# Editing a minibinder against a Cytophagales tetratricopeptide repeat protein

The target was a tetratricopeptide repeat protein from Cytophagales.

Target sequence: MNKFKIAALALFMICLGVKAQDSTTTAVKDSSKAVKDQGALRIYQMALRYNDPSVAKNKLYELIVQNPENPRYAELLASLYYEMEQFSSAALVALDILKVDDQNIPALEIAAYSLEQLGALDRALPHFESLHLLSGDMFSLYKTAYLQYSLKKYDEALNSVEMLVKNNKSEEQKLTFPLEDNSTQDVSMKAAALNLKGLIYKDQGATSEAKTAFEAALANEPEFAIAKKNLSDLNK

Starting binder sequence: MKFSFLVFDIYEFLRENGELDEFGRPSFSFLKVYFRFRFYLSQSKRKYSRSELESIFRKFFERFVLENRR

Here is the predicted structure of the unmutated complex.
Amino acid sequence: MNKFKIAALALFMICLGVKAQDSTTTAVKDSSKAVKDQGALRIYQMALRYNDPSVAKNKLYELIVQNPENPRYAELLASLYYEMEQFSSAALVALDILKVDDQNIPALEIAAYSLEQLGALDRALPHFESLHLLSGDMFSLYKTAYLQYSLKKYDEALNSVEMLVKNNKSEEQKLTFPLEDNSTQDVSMKAAALNLKGLIYKDQGATSEAKTAFEAALANEPEFAIAKKNLSDLNK
Amino acid sequence: MKFSFLVFDIYEFLRENGELDEFGRPSFSFLKVYFRFRFYLSQSKRKYSRSELESIFRKFFERFVLENRR
Repeated sequence: MNKFKIAALALFMICLGVKAQDSTTTAVKDSSKAVKDQGALRIYQMALRYNDPSVAKNKLYELIVQNPENPRYAELLASLYYEMEQFSSAALVALDILKVDDQNIPALEIAAYSLEQLGALDRALPHFESLHLLSGDMFSLYKTAYLQYSLKKYDEALNSVEMLVKNNKSEEQKLTFPLEDNSTQDVSMKAAALNLKGLIYKDQGATSEAKTAFEAALANEPEFAIAKKNLSDLNK
Repeated sequence: MKFSFLVFDIYEFLRENGELDEFGRPSFSFLKVYFRFRFYLSQSKRKYSRSELESIFRKFFERFVLENRR
């Protein structure tokens, strides 16, 4: 039984290998890999369609192992982990991508937001800074200021707020806040930054400066409900 | 503090609106909308039902589509 299988395999390999072995063997291997990758990708897409992220994740691992130099499958895996709220796994995958390419925007985003969800704000902060520097995204700068405030790095937070307030893009971009009546409110990024400035001063006990900052936020967005409440809370 | 958002609800919405890439993943622009949506939720002290979360997310996405049509 083994002799028949060995002989048939040896005959087949002799035909393939005699005159163009390296080139023919490489071409056959590449075609087989392409077929396997296509099958794995189709199963991944089908699993997403049927809301089976476990099967989707399994096939992404297969694609990563078969294509270690292609960062795209690892980027997809990091995003999938984030959407599944598996923030430790999402951060680990994203940080591995960043070890190879520290300017990979998708990986910076998943790392920043995953580490934030884990409460690792000090580790998230440099990724938000990189996002702002590489993309000019004002929301990433707002997140930087917000995290600096949360870490009680008040001087750094005030500097980041000043950068937001001075940039004309902050007047044009909106940030959406929830209201207590289940409605939403859009305010300029500048008004949101000025409200954050008030919170920074309030945390430091600088009540007069906090009042001025909340009033500046309201001068920019007169109906900014959160800034109104923050200003009112100071008068107690 | 915690909310629950089913992966199917997001992907079904994105498929209906043509916002899945060739791999069946949300576009890069969708991730930006999703991160702003999560920031919005972090600023609220109330709990949201699944239908409320879906409704709020649709508003974020609809605004994104309108802003990117220009």

Every structure and binding outcome here came from computational prediction, not measurement.

Mutant 1. With the binder edits P26S/Y40H, predicted binding went down, so the starting design remained the running best. S26 lost proline's marginal contact with target E83. In helix 2, H40 kept tyrosine's packing on target T176, F177, P178 and T184 and added a hydrogen bond, but binder F39 and Q43 both left target F177.

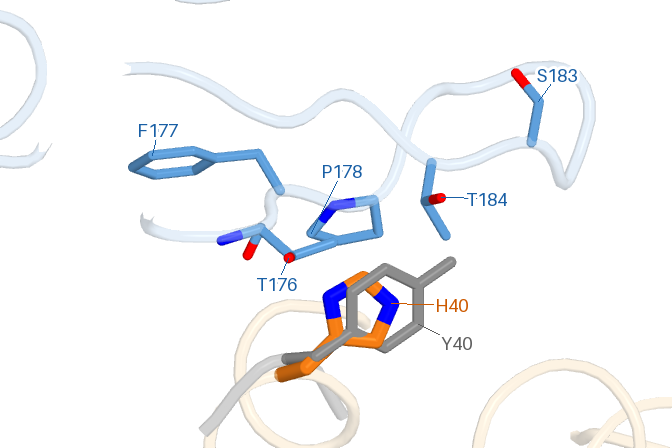
Y40H beside target T176, F177, P178 and T184, with the old side chain gray, the new one orange and target residues blue. Here and below, any dashes link polar atoms that lie close in one sampled model; only those that persist from model to model count as bonds in the text.

Mutant 2. In the presence of Y11F/F35W, predicted binding was diminished. Removing the hydroxyl at helix 1 position 11 cost a hydrogen bond to target E83. In helix 2, W35 kept phenylalanine's contacts with target Y82, E109 and Y113 and added I110, but the binder shifted, perhaps to accommodate the larger ring.

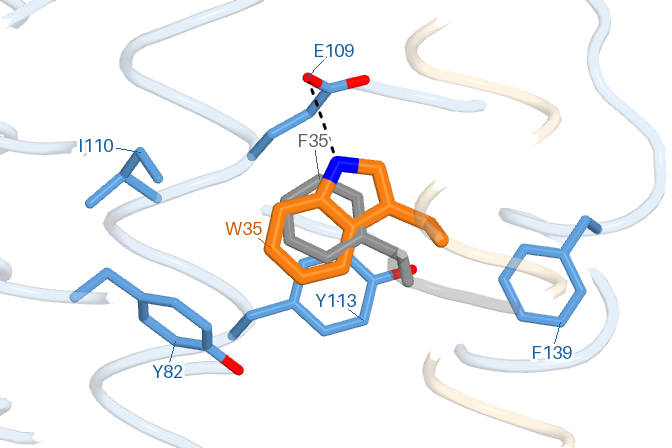
F35W beside target Y82, E109, I110 and Y113.

Mutant 3. R25V/F35H was predicted to underperform the running best. Loop residue R25 had lain against target L76 and formed a salt bridge with E83; short, uncharged valine did neither. H35 lost target E109, and the binder moved.

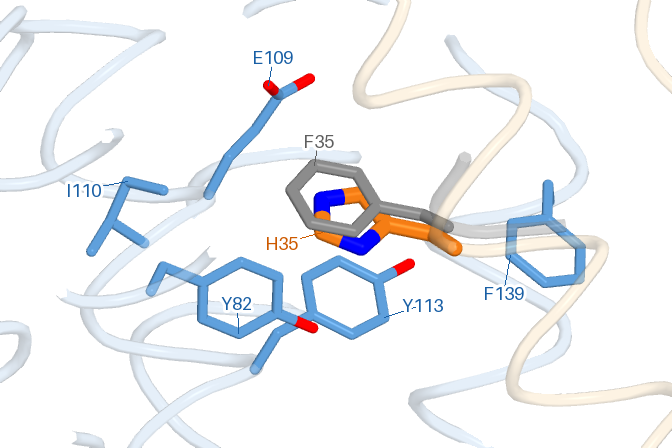
F35H beside target Y82, E109 and Y113.

Mutant 4. Judged against the running best, R25H/S44A had a firmer predicted hold and was carried forward. H25 traded the salt bridge for hydrogen bonds to target Y44 and E83 and packed against L48, L76 and L80. A compact polar ring plausibly suited this partly oily site. A44, like serine, touched target P178.

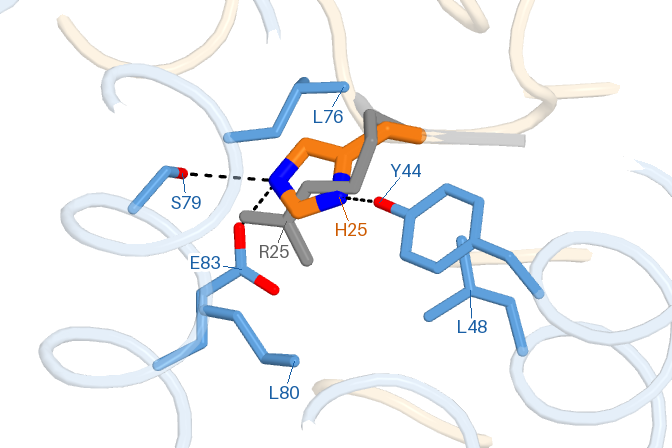
R25H among target Y44, L48, L76, L80 and E83.

Mutant 5. The predicted effect of H25K/F39W was detrimental. K25 returned to arginine's pattern, giving up target Y44, L48 and L80. In helix 2, W39 kept phenylalanine's contacts with target F139, Y142, K143 and L175 and added F177, so suspicion fell mainly on the lysine.

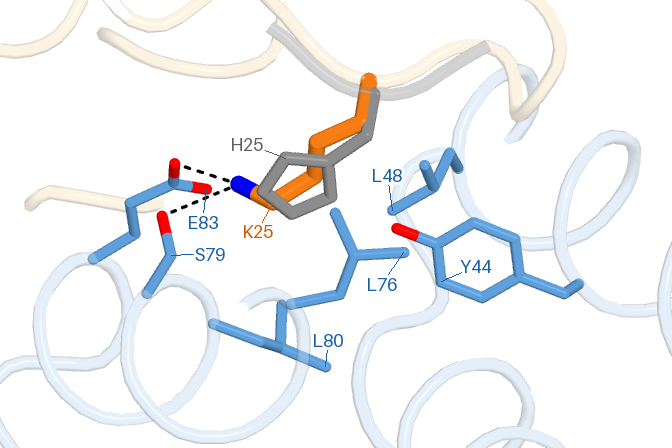
H25K among target Y44, L48, L76, L80 and E83.

Mutant 6. Introducing Y34P/Y40F lowered predicted binding. F40 kept tyrosine's partners, whereas P34 lost the contact with target Y82. Proline lacks the backbone NH that a helix needs, so it may have distorted helix 2. The binder shifted, and its H25 lost target L80 and the hydrogen bond to E83.

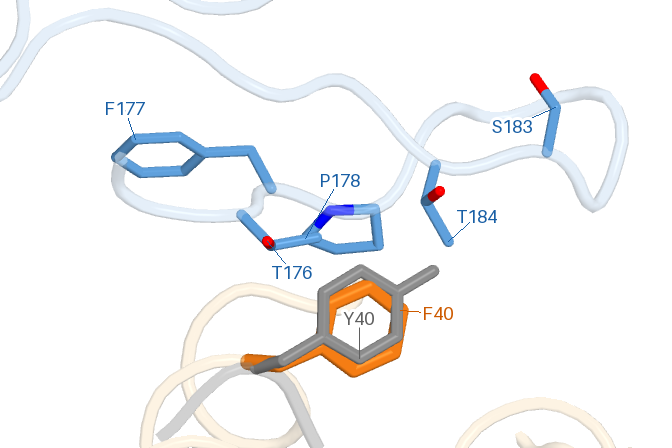
Y40F beside target T176, F177, P178 and T184.

Mutant 7. With H25E/Y40S, predicted binding fell steeply. The binder could not be placed reliably, leaving its new contacts unknown. Glutamate would probably be repelled by target E83, and serine seemed too small to cover the surface around target F177 and P178.

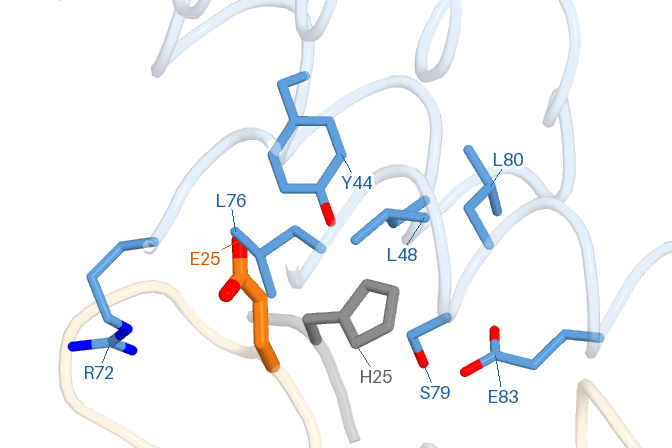
H25E laid onto the earlier design's pose, near target Y44, L76, L80 and E83.

Mutant 8. In the presence of G24S/Q43H, modelled binding was weaker. Loop residue S24 pressed on target Q45, which glycine had only grazed. In helix 2, H43 gained target F177 but lost glutamine's hydrogen bond to Y146. The binder shifted, again loosening the contacts of its H25.

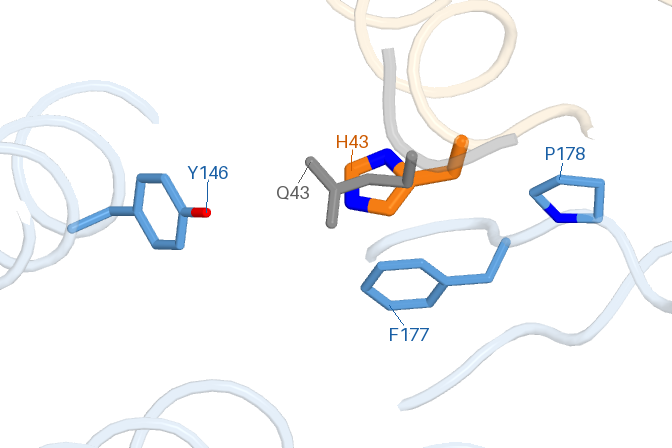
Q43H beside target Y146, F177 and P178.

Mutant 9. F35N/F39E was predicted to fall far short of the running best, and no dependable binding arrangement emerged. Both phenylalanines had rested against target aromatics, including Y82, Y113, F139 and Y142. Replacing them with polar side chains probably stripped helix 2 of much of its hydrophobic face.

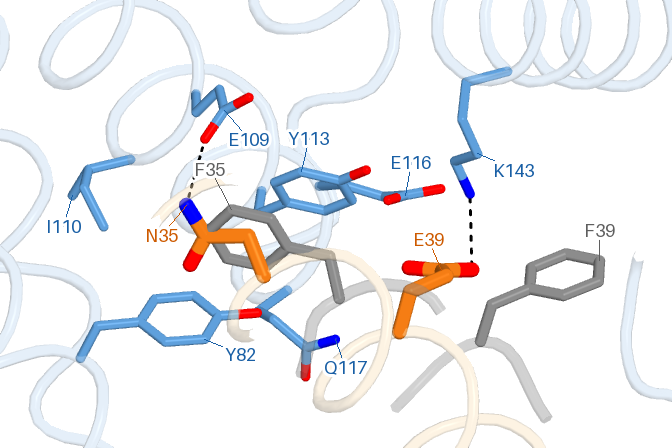
F35N/F39E with target Y82, E109, Y113 and K143.

Mutant 10. F8P/Y40F had a much firmer predicted hold and became the running best. F40 again kept tyrosine's partners, and loop residue P8 lost a faint contact with target N51. The gains came at the binder's N-terminus: M1 and K2 engaged target E85, and F3 formed a backbone hydrogen bond with target E83. Proline may have steered this segment into place, although it was never tested alone.

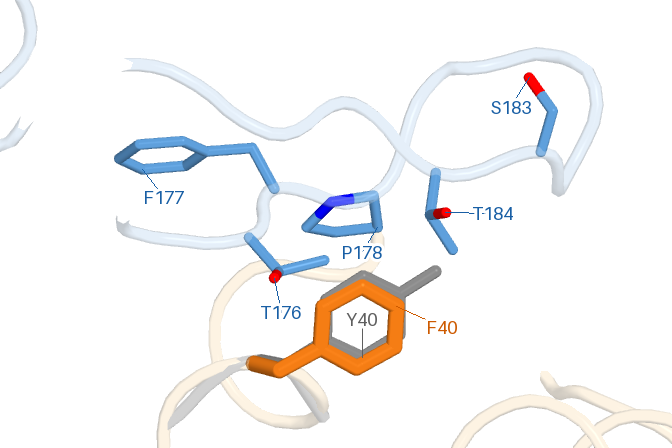
Y40F beside target T176, F177, P178 and T184.

Mutant 11. The computed effect of R15H/F23L was unfavorable. In helix 1, H15 lost only a glancing contact with target R49. Loop residue L23 kept target L41, Y73 and L76 but lost R72 and a backbone hydrogen bond to Q45. A flat ring probably filled this site better.

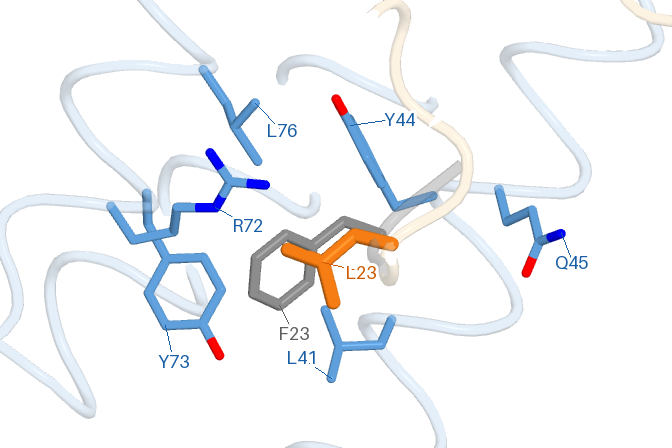
F23L among target L41, Q45, R72, Y73 and L76.

Mutant 12. Introducing F23Y/F35Y left predicted binding about the same, and the edits were not kept. Y23 reproduced phenylalanine's contacts, while Y35 lost only target I110. Both sites appeared to tolerate a hydroxyl on the ring.

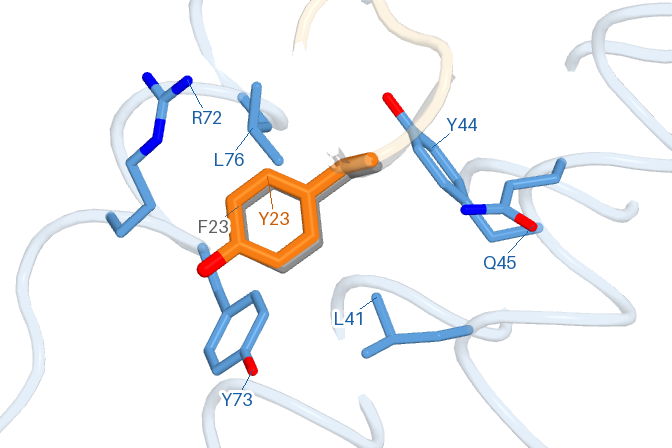
F23Y among target L41, Q45, R72, Y73 and L76.

Mutant 13. With F3V/R63N, predicted binding declined. V3 lost phenylalanine's packing and backbone hydrogen bond with target E83. In helix 3, R63 had hydrogen-bonded to target T176 and formed a salt bridge with D186; shorter, neutral asparagine merely brushed D186. Either loss could have mattered.

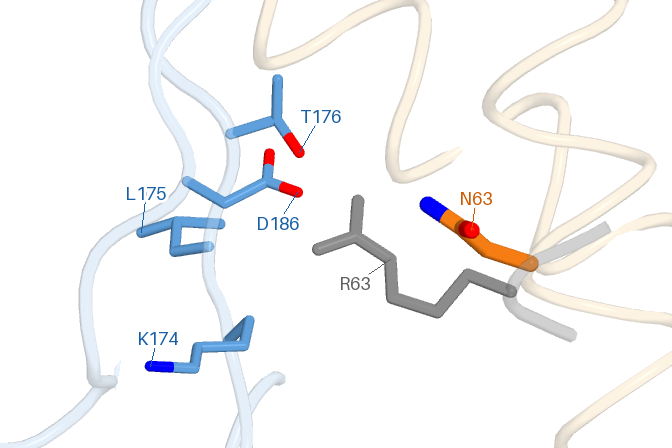
R63N beside target T176 and D186.

Mutant 14. In the presence of K2Y/A44V, predicted binding was reduced. Y2 extended lysine's contact with target E85 to E83 and M84, and V44 stayed on target P178. However, binder F3 lost its backbone hydrogen bond to target E83, which may have outweighed the extra packing.

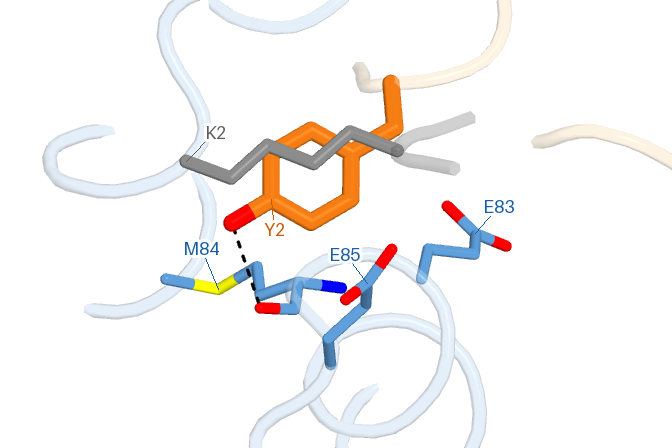
K2Y beside target E83, M84 and E85.

Mutant 15. Y11H/L31M was predicted to outperform the running best and replaced it. H11 kept tyrosine's contact with target L48 and added R49. In helix 2, M31 lay against target E83, as leucine had. These small contact changes did not clearly explain the gain.

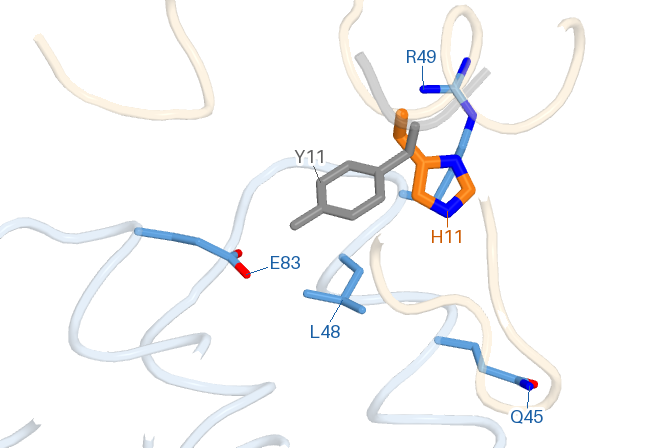
Y11H beside target Q45, L48 and R49.

Mutant 16. The predicted hold of F35Y/E52Q was neither clearly firmer nor looser, so the running best stood. Y35 kept all of phenylalanine's partners, again suggesting that either ring would serve. In helix 3, Q52 only skimmed target N182, as glutamate had.

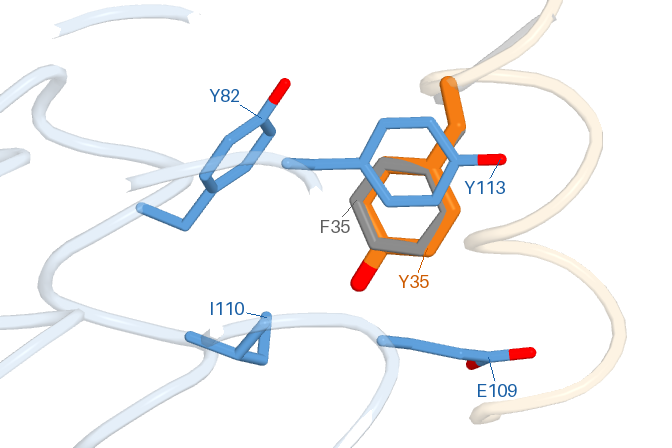
F35Y beside target Y82, E109, I110 and Y113.

Mutant 17. The predicted effect of D9E/F35L was strongly detrimental. Loop residue E9 kept aspartate's charge but lost its salt bridge to target R49, and L35 lost target I110. The binder's N-terminus also rearranged, breaking the backbone hydrogen bonds from M1 and F3 to target E85 and E83.

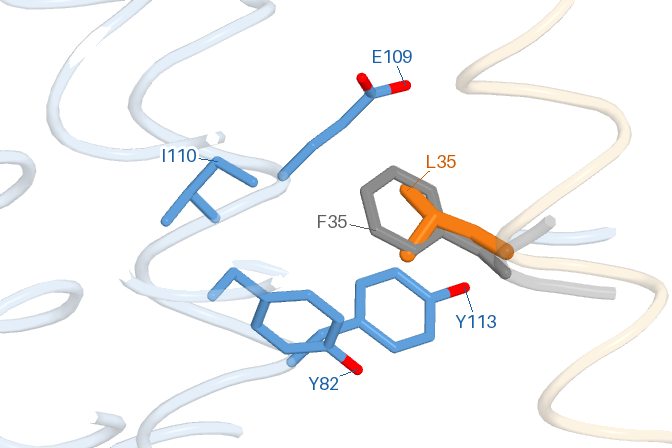
F35L beside target Y82, E109, I110 and Y113.

Mutant 18. Introducing D9E/D21N sharply lowered predicted binding. Neutral N21, in a loop, lost aspartate's salt bridge to target R72. E9 again missed target R49, and the same N-terminal bonds broke. This repetition implicated D9E, suggesting that side-chain length mattered as well as charge.

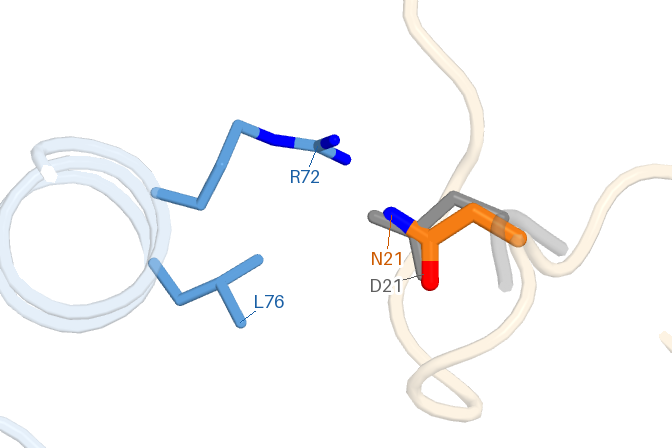
D21N beside target R72 and L76.

The best design overall was mutant 15, carrying F8P/Y11H/R25H/L31M/Y40F/S44A. It was predicted to bind far better than the starting design, with a confidently modelled interface.

Final binder sequence: MKFSFLVPDIHEFLRENGELDEFGHPSFSFMKVYFRFRFFLSQAKRKYSRSELESIFRKFFERFVLENRR

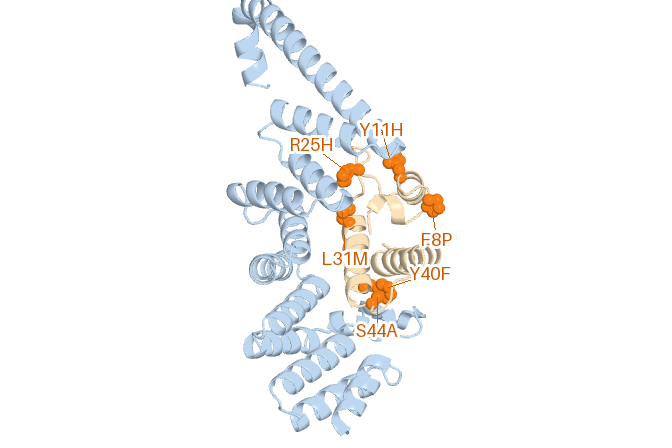
The whole final complex, with the target pale blue, the binder pale orange and side chains that differ from the start as orange spheres.

Because edits came in pairs, the preferences at single positions remained inferences. The predictions favored an aromatic face on binder helix 2: phenylalanine or tyrosine at 35 against target Y82 and Y113, phenylalanine at 39 against target F139 and Y142, and phenylalanine at 40 against target F177 and P178. In the preceding binder loop, they favored phenylalanine or tyrosine at 23, among target L41, R72, Y73 and L76, and histidine at 25, combining packing with hydrogen bonds to target Y44 and E83.

Around these anchors, the best design paired binder D9, D21 and R63 with target R49, R72 and D186, and binder Q43 with target Y146. It also held its N-terminal backbone against target E83 and E85, an arrangement that arrived with F8P/Y40F. The predictions argued against putting small polar or acidic side chains on the aromatic face, placing proline within helix 2, replacing histidine at 25, or lengthening the aspartate at 9.